# Reading a nanobody interface with a YEATS family protein

The starting design is a 113-residue nanobody modelled against a YEATS family protein from Aquimarina, whose sequence here may represent a single domain. All structures and outcomes below are computed, and none comes from a binding experiment.

Starting nanobody: DVQLQASGGGSVQAGGSLRLSCVASQNYTFGYFVGWYRQVPGSQRERVALIVDDGTNYAGSVEGRFTISRDNAKNSIYLQMNNLKPEDSAVYYCRAWKDGDYWGQGTQVTVSS

Target: MEQKYNLKAILNTNYEPITFRLKGKPHYQIFLQIESSSFDPGLDQVTYVEYKLHKTFKNRTRIAKSKHNNFEIEIKAWGTFVVQCTVGQKDAEPFVFSQDIKDVLEKKAV

A model of the two together, with the target as the first chain:
């Protein structure tokens, strides 16, 4: 079963997650995007993406309305979690999927 | 307190070039994460170019036209912007992250057709 959209994350030059420490605790610096499973129409019909993050986030619902950087949002997190994504579409019902960001942060996760 | 001072913005015709600079205060040394973002009024702030560790990362709309660099001796980061387009008009902010998240005050870039 092929999803219409998938998550994508920006990695460092070694294809590893970008990390930092906050008050001595390791955290991920994440730039999260969507990508299309098909070249045509790609993201052309997408009007927004809503990312619902882990309940521990103060502002857990993030909405990207700009196609710049494939509806990118920025997250700082101390671990991985499942994100529920709602992809708004022109003239169609929103496409909803969930994916663990572990799958896009860890090198060679297939 | 850490201060980032952005400069180099201005007005230019399409096809022109500008070079942005961002200087950090003397009590700060840039870490593994530095970059440039831009914002058009009424829109969300957008990633333009980053240096993360030893690699670079560009927004697709500027790749091949913009170049980010850093000079640790001068405590500075730069954004060389070539072949500018009206779509590049925005306030450009430098950002640095190490033990905290720091932003410059912004510098306006205006590209006329």
């Amino acid at each position: 079963m092929e999803q219409k959209y998938n998550l994508k994350a920006i990695l460092n030059t070694n294809y590893e997650p970008i990390t930092f420490r906050l008050k001595g605790k390791p955290h991920y610096q994440i730039f999260l995007q969507i990508e299309s499973s098909s070249f045509d129409p790609g993201l052309d019909q997408v009007t927004y993406v809503e990312y619902k993050l882990h309940k521990t986030f103060k502002n857990r619902t993030r909405i990207a309305k700009s196609k710049h950087n494939n509806f990118e949002i920025e997250i700082k997190a101390w671990g991985t979690f499942v994100v529920q994504c709602t992809v708004g579409q022109k003239d169609a019902e929103p496409f909803v999927f969930s994916q663990d960001i572990k799958d896009v942060l860890e090198k060679k996760a297939v | 307190d850490v201060q980032l001072q952005a400069s180099g913005g201005g007005s230019v015709q399409a096809g022109g070039s500008l070079r942005l600079s961002c200087v950090a205060s003397q009590n700060y040394t840039f870490g593994y994460f530095v970059g440039w973002y831009r914002q058009v009024p009424g829109s969300q702030r957008e990633r333009v170019a980053l240096i993360v560790d030893d690699g670079t990362n560009y927004a697709g709309s500027v790749e091949g036209r913009f170049t980010i660099s850093r000079d640790n001796a001068k405590n500075s980061i730069y954004l060389q912007m070539n072949n500018l387009k009206p779509e590049d008009s925005a306030v450009y902010y430098c950002r640095a992250w190490k033990d905290g998240d720091y932003w410059g005050q912004g510098t306006q870039v205006t590209v006329s057709s």

Numbering runs sequentially along each chain and follows no antibody scheme.

The binder lies across target strands and nearby loops. Its Phe33, Arg47 and Leu50 gather around target Phe31, its Tyr32 and Trp97 meet target Phe20, and its Val52 rests on target Ile18. Binder Arg47, Arg95 and Asp101 form salt bridges with target Glu72, Glu74 and Lys76, respectively.

Each variant carries a mutation in the binder and is compared with its parent, the best design so far.

## 1. Tyr32Asn

What happens when this CDR1 ring becomes a small amide?

Prediction: Binding is expected to stay about the same, and the parent is retained. Tyr32 lies against target Phe20, whereas asparagine makes no lasting contact, so this aromatic pairing appears dispensable.

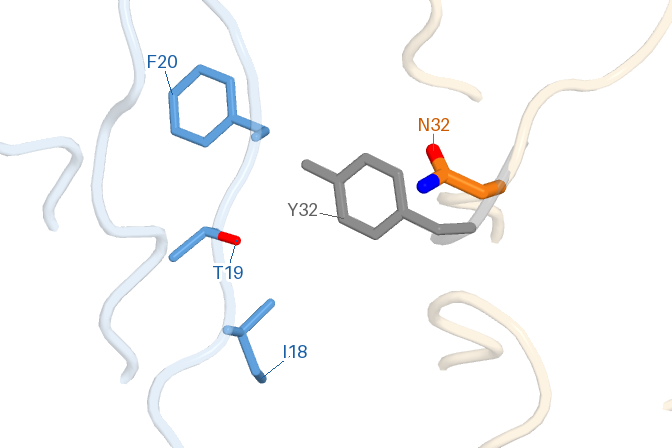
Tyr32Asn, with the old side chain in gray, the new one in orange, and target Ile18, Thr19 and Phe20 in blue. Each close-up shows one of several predicted models, with close polar atoms joined by dashes; the text goes by what most predictions agree on, which may be fewer bonds.

## 2. Arg95Pro

How does proline fare at this CDR3 position?

Prediction: Arg95Pro is predicted to destabilize the complex greatly. Arginine pairs with target Glu74, while the variant cannot be placed reliably. Both the lost charge and proline's constraint on the backbone could contribute.

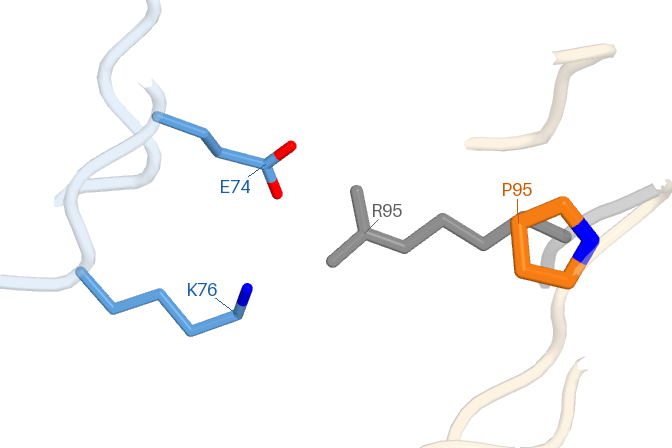
Arg95Pro laid onto the parent's pose, beside target Glu74 and Lys76.

## 3. Asn57His

What does exchanging an amide for an imidazole do in CDR2?

Prediction: The variant is predicted to bind better and becomes the parent. Asn57 only grazes target Ile10, but histidine settles against target Ile18. Its ring plausibly offers more surface to this nonpolar patch.

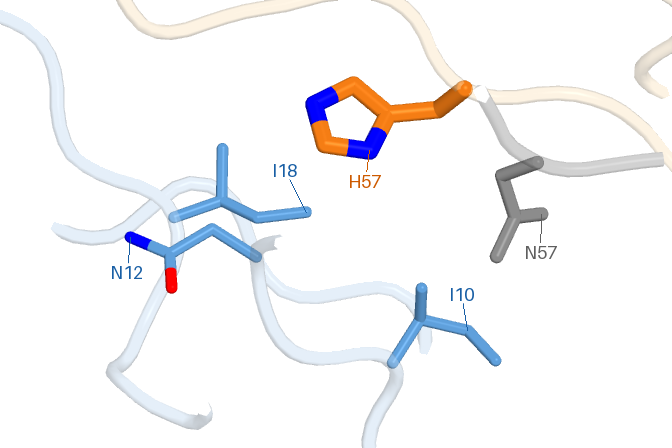
Asn57His with target Ile10, Asn12 and Ile18.

## 4. Leu50Ala

What follows from trimming this CDR2 side chain to a methyl group?

Prediction: Much worse binding is predicted. Leu50 sits against target Phe31, and with alanine no dependable pose emerges. Alanine is probably too short to cover the ring.

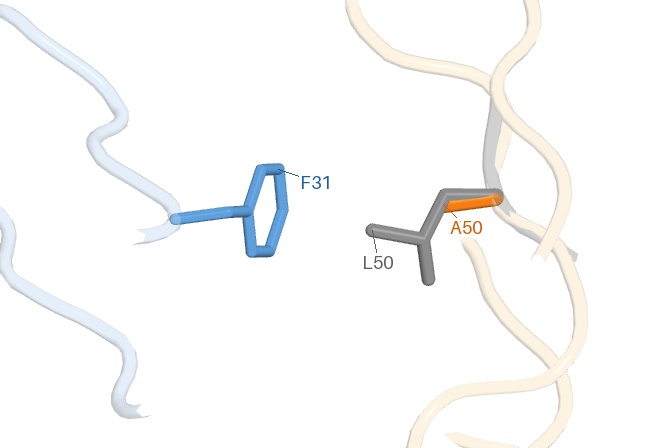
Leu50Ala laid onto the parent's pose, beside target Phe31.

## 5. Val52Asn

How does a polar residue compare with valine here?

Prediction: Val52Asn is predicted to destabilize the complex strongly. Valine's contact with target Ile18 gives way to glancing contacts with target Leu11 and Asn12. A new hydrogen bond from binder Glu46 to target Ser66 apparently cannot make up for the lost nonpolar packing.

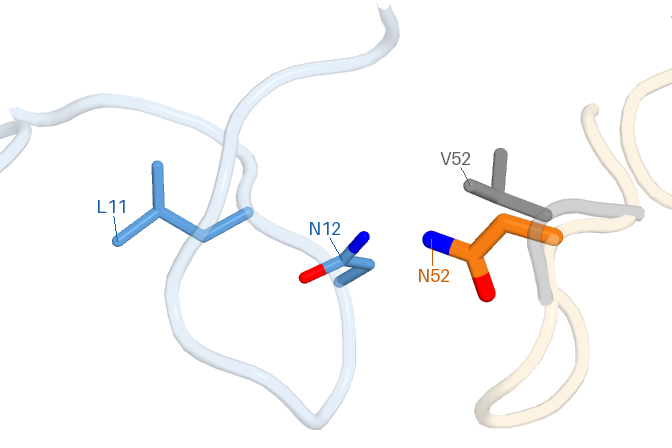
Val52Asn near target Leu11 and Asn12, with the parent laid onto the variant's pose.

## 6. Asp53Val

What if the neighboring acid becomes branched and nonpolar?

Prediction: This variant is predicted to bind worse. Asp53 only brushes target Thr19, and valine has no steady partner, although binder Glu46 gains a hydrogen bond to target Ser66. These contacts do not explain the decline.

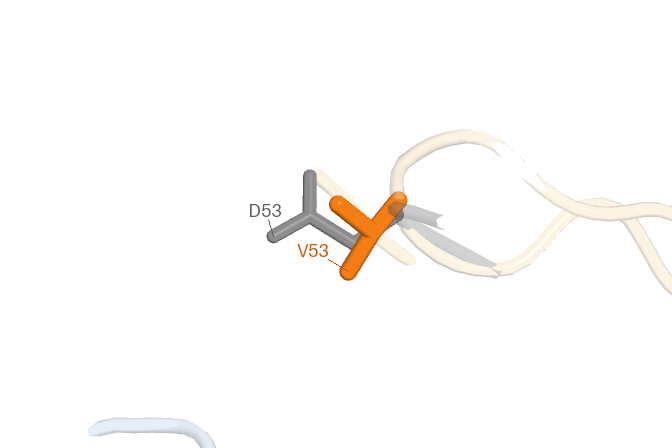
Asp53Val with the parent laid onto the variant's pose and no target residue near enough to draw.

## 7. Asp53Phe

How does an aromatic ring fare at the same position?

Prediction: Asp53Phe is predicted to destabilize the complex severely. Aspartate's light contact with target Thr19 seems little to lose, yet the variant has no reliable placement. The ring may be difficult to accommodate.

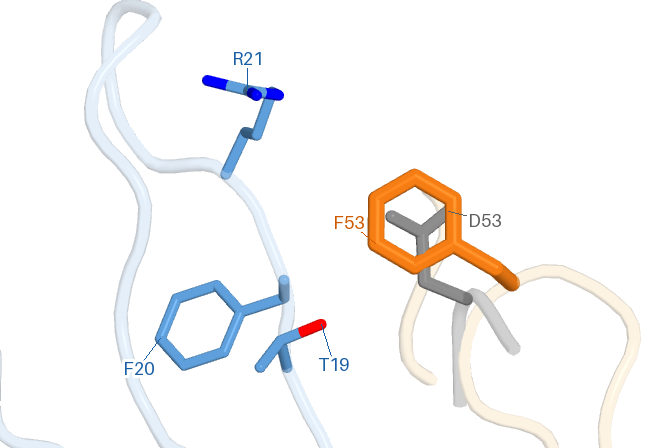
Asp53Phe laid onto the parent's pose, beside target Thr19, Phe20 and Arg21.

## 8. Arg95Asn

What does a short, neutral amide do in place of arginine?

Prediction: The variant is predicted to bind far worse. Its pose is uncertain, and asparagine cannot reproduce the salt bridge to target Glu74. Polarity without arginine's charge and reach seems insufficient.

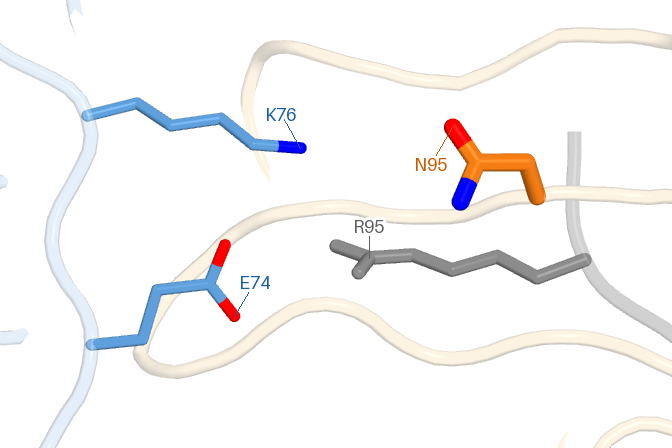
Arg95Asn with target Glu74 and Lys76.

## 9. Asp53Glu

What happens when the acid grows by a methylene group?

Prediction: Worse binding is predicted. A faint contact with target Thr19 is exchanged for another with target Asn12, which explains little. Since the charge is unchanged, aspartate's length or shape probably matters.

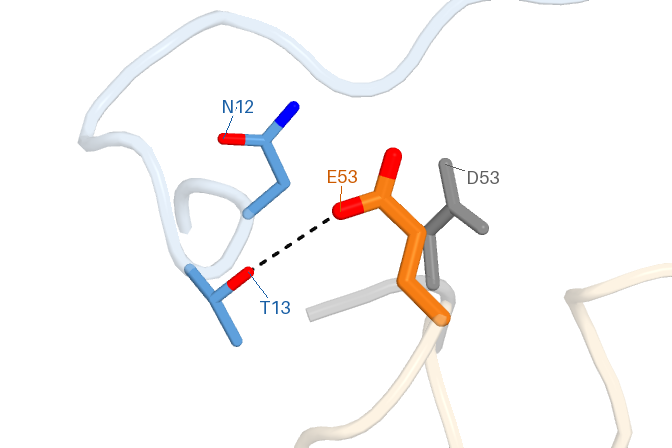
Asp53Glu near target Asn12 and Thr13, with the parent laid onto the variant's pose.

## 10. Leu50Lys

How does a long, positively charged side chain compare with leucine?

Prediction: Leu50Lys is predicted to destabilize the complex greatly. Leucine covers target Phe31, whereas the lysine variant finds no convincing pose. Together with the alanine result, this suggests a need for both bulk and nonpolar character.

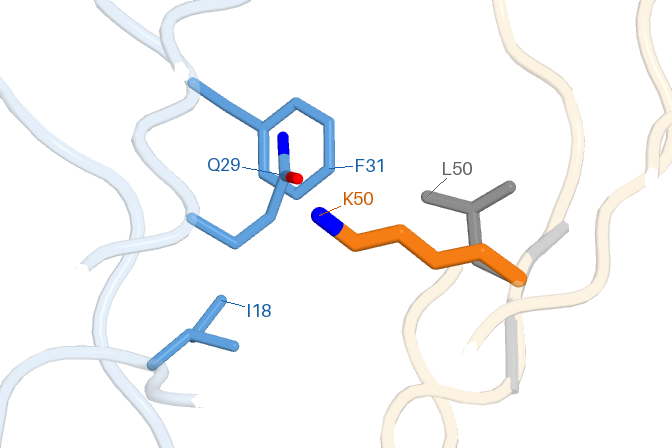
Leu50Lys laid onto the parent's pose, beside target Ile18, Gln29 and Phe31.

## 11. Trp97Gln

What comes of replacing this CDR3 indole with an amide?

Prediction: The variant is predicted to bind worse. Tryptophan leans on target Phe20 and Lys76, while glutamine merely skims target Gln29 and Lys76. The broad ring likely fills space that glutamine leaves open.

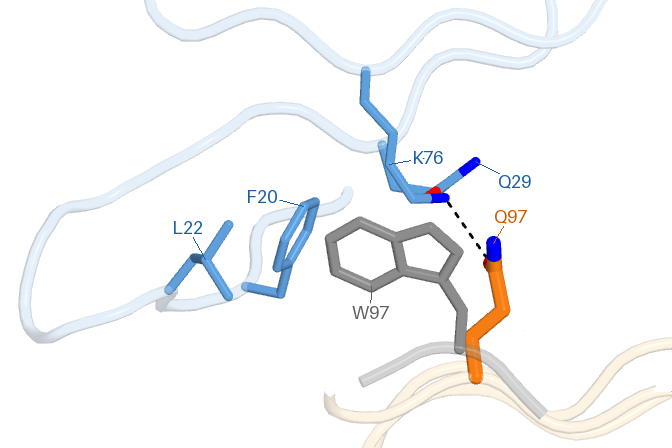
Trp97Gln with target Phe20, Leu22, Gln29 and Lys76.

## 12. Arg95Leu

Binder Arg95 lies near the like-charged target Lys76, so what does leucine do there?

Prediction: Far worse binding is predicted, with no trustworthy pose. Any relief from repulsion seems outweighed by losing the salt bridge to target Glu74.

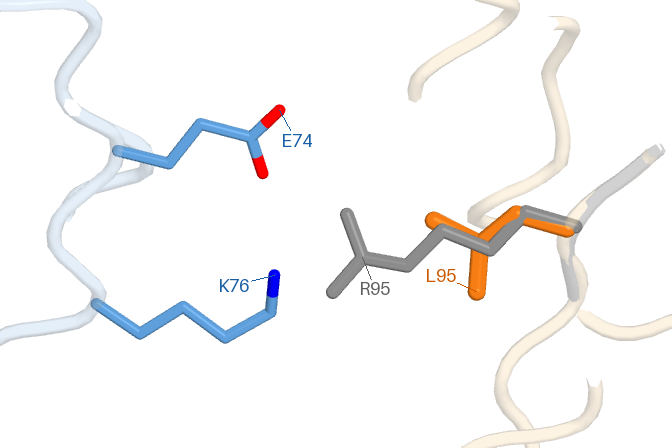
Arg95Leu laid onto the parent's pose, beside target Glu74 and Lys76.

## 13. Arg95Met

And what of methionine, which is unbranched and flexible?

Prediction: Arg95Met is predicted to destabilize the complex strongly. The bridge to target Glu74 disappears, methionine holds no steady contact, and the binder shifts. A flexible chain apparently cannot stand in for arginine's charged tip.

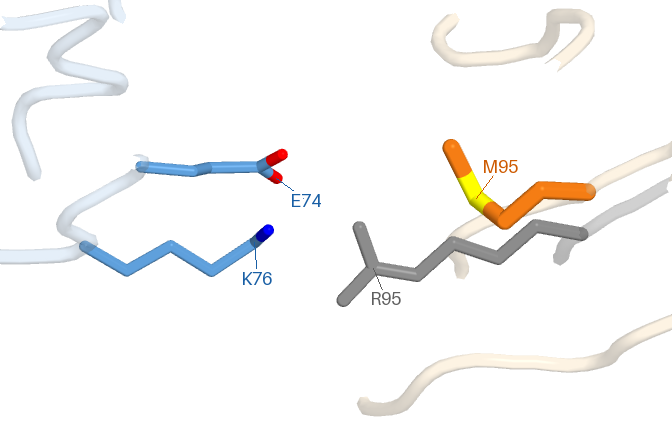
Arg95Met with target Glu74 and Lys76.

## 14. Lys98Gln

What happens when this CDR3 lysine becomes a neutral amide?

Prediction: Lys98Gln is predicted to stabilize the complex and joins Asn57His in the parent. Lysine scarcely reaches target Leu22, whereas the backbone of Gln98 hydrogen-bonds to that of target Arg21. The side chain's role may be indirect: removing a positive charge could ease the loop's approach to the arginine.

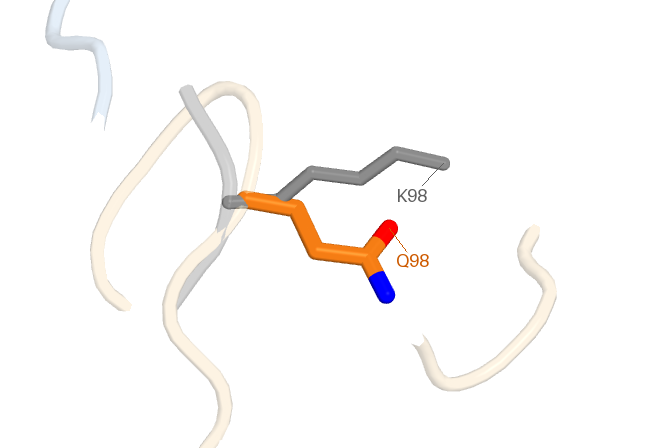
Lys98Gln with the parent laid onto the variant's pose and no target residue near enough to draw.

## 15. Phe33Ile

How does an aliphatic side chain compare with this CDR1 ring?

Prediction: Predicted binding is essentially unchanged, and the parent stays. Phe33 contacts target Ile18, Gln29 and Phe31, of which isoleucine keeps only Ile18. Binder Gln98 loses its bond to target Arg21, while binder Tyr32 gains a hydrogen bond to the backbone of target Thr19, which may compensate.

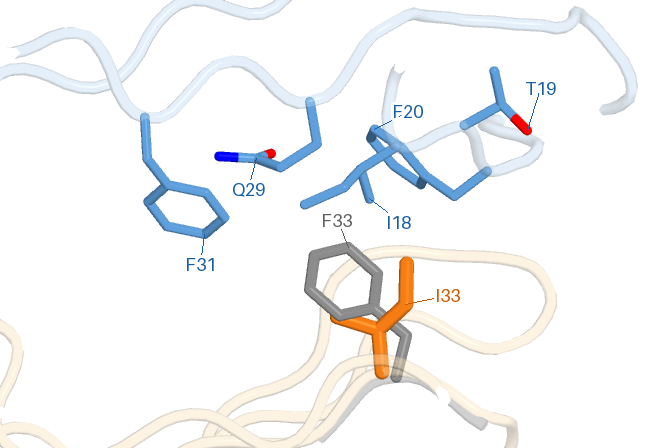
Phe33Ile with target Ile18, Thr19, Phe20, Gln29 and Phe31.

## 16. Asp53His

What does histidine do in place of this aspartate?

Prediction: The variant is predicted to bind much worse. In the current parent, Asp53 hydrogen-bonds to target Thr13, but histidine only grazes target Asn12 and Thr19. Elsewhere, binder His57 and Trp97 gain packing, binder Phe33 and Tyr37 lose some, and binder Arg47 gives up a hydrogen bond to target Asn69. As with phenylalanine, a ring seems especially ill suited here.

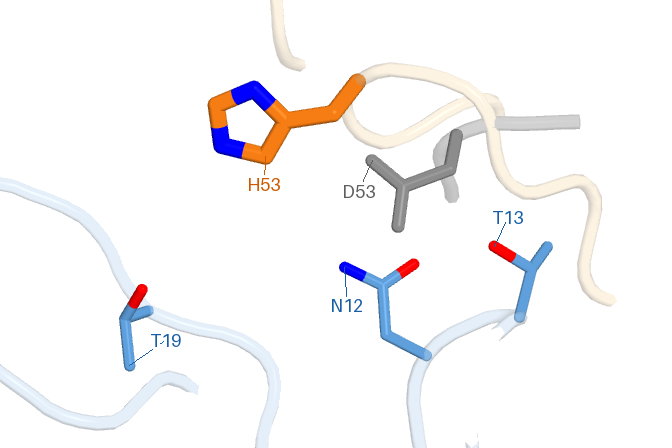
Asp53His with target Asn12, Thr13 and Thr19.

## 17. Asp101Glu

What follows from lengthening this CDR3 acid?

Prediction: The complex is predicted to be about as stable as before, so Asp101 stays. Glutamate loses aspartate's packing against target Lys76 but keeps the salt bridge, suggesting that charge matters more than exact length.

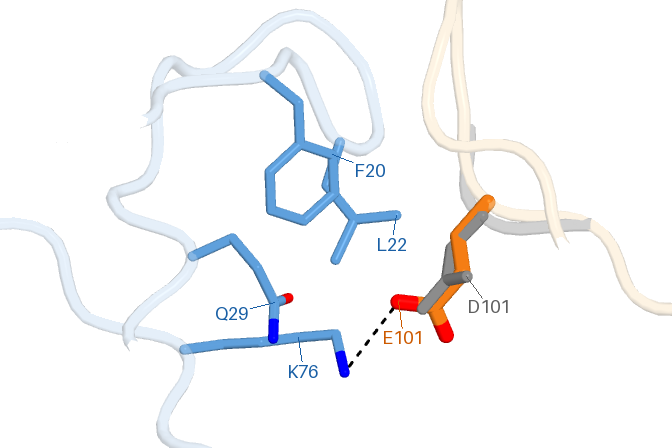
Asp101Glu with target Phe20, Leu22, Gln29 and Lys76.

## 18. His57Phe

How does a phenyl ring compare with the imidazole?

Prediction: His57Phe is predicted to destabilize the complex greatly. Histidine rests on target Ile10 in this parent, and phenylalanine also reaches target Asn12 and Ile18. Binder Gln44 gains a hydrogen bond to the backbone of target Ile63. However, binder Tyr37 and Val52 lose packing against target Glu74 and Asn12, respectively, and binder Arg47 loses a hydrogen bond to target Asn69. Extra local contact may come at the expense of the wider fit.

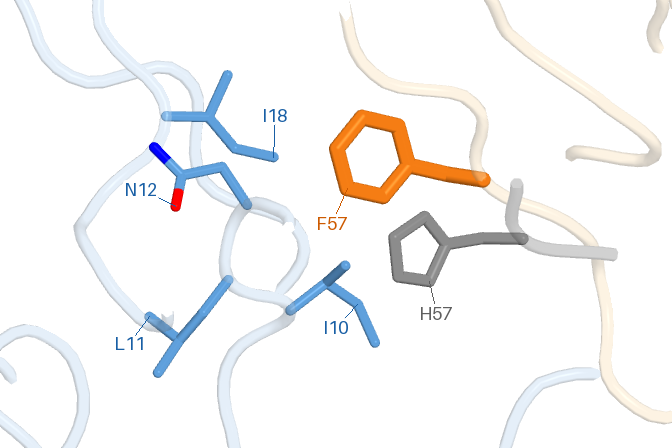
His57Phe with target Ile10, Leu11, Asn12 and Ile18.

## 19. Trp97Gln

What does this mutation do now that its binder neighbor is Gln98?

Prediction: Much worse binding is predicted. Tryptophan now lies against target Phe20, Gln29 and Phe31 and hydrogen-bonds to Gln29, while glutamine only brushes target Gln29 and Lys76. Binder Tyr32 and Gln44 gain contacts, but binder Tyr37, Arg47 and Val52 lose some. The penalty exceeds that in variant 11, perhaps because the indole is more fully engaged in this parent.

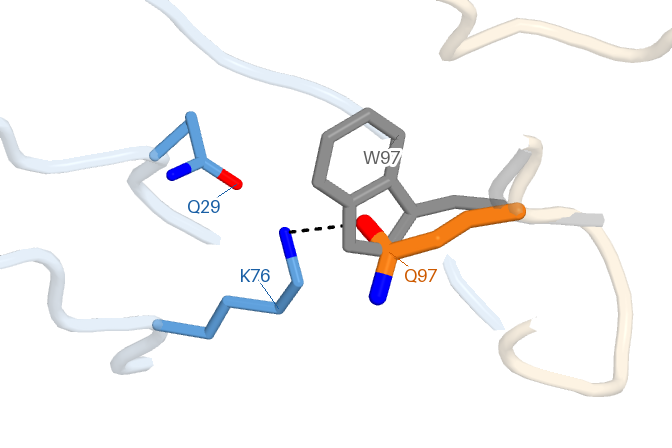
Trp97Gln near target Gln29 and Lys76, with the parent laid onto the variant's pose.

## What the predictions favor

The best design is Asn57His/Lys98Gln, which has a confidently modelled interface and is predicted to bind far better than the start.

Final nanobody: DVQLQASGGGSVQAGGSLRLSCVASQNYTFGYFVGWYRQVPGSQRERVALIVDDGTHYAGSVEGRFTISRDNAKNSIYLQMNNLKPEDSAVYYCRAWQDGDYWGQGTQVTVSS

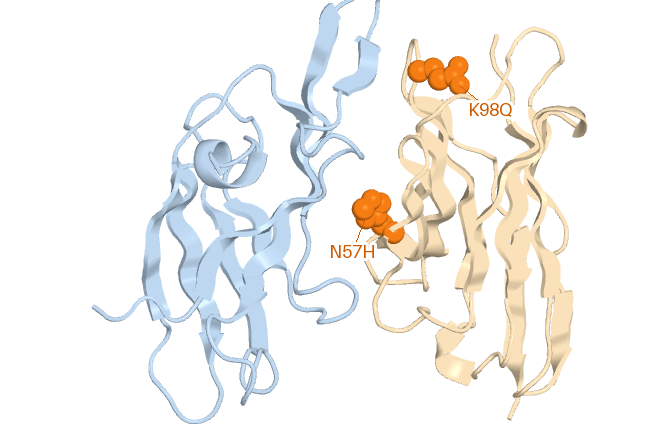
The final complex, with the target in pale blue, the binder in pale orange, and the Asn57His/Lys98Gln side chains as orange spheres.

The predictions favor nonpolar cover for the target's hydrophobic residues: binder Leu50 on target Phe31, binder Val52 on target Ile18, and the broad ring of binder Trp97 across target Phe20 and Phe31. They also favor arginine at binder position 95, opposite target Glu74. Either acid at binder position 101 serves target Lys76, and the rings at binder positions 32 and 33 each appear replaceable.

Around these contacts, the predictions prefer a binder with aspartate at 53, histidine at 57 and glutamine at 98, where the backbone pairs with target Arg21. They argue against neutral replacements at 95, a tiny or positively charged residue at 50, amides at 52 or 97, phenylalanine at 57, and every tested replacement at 53, especially the rings.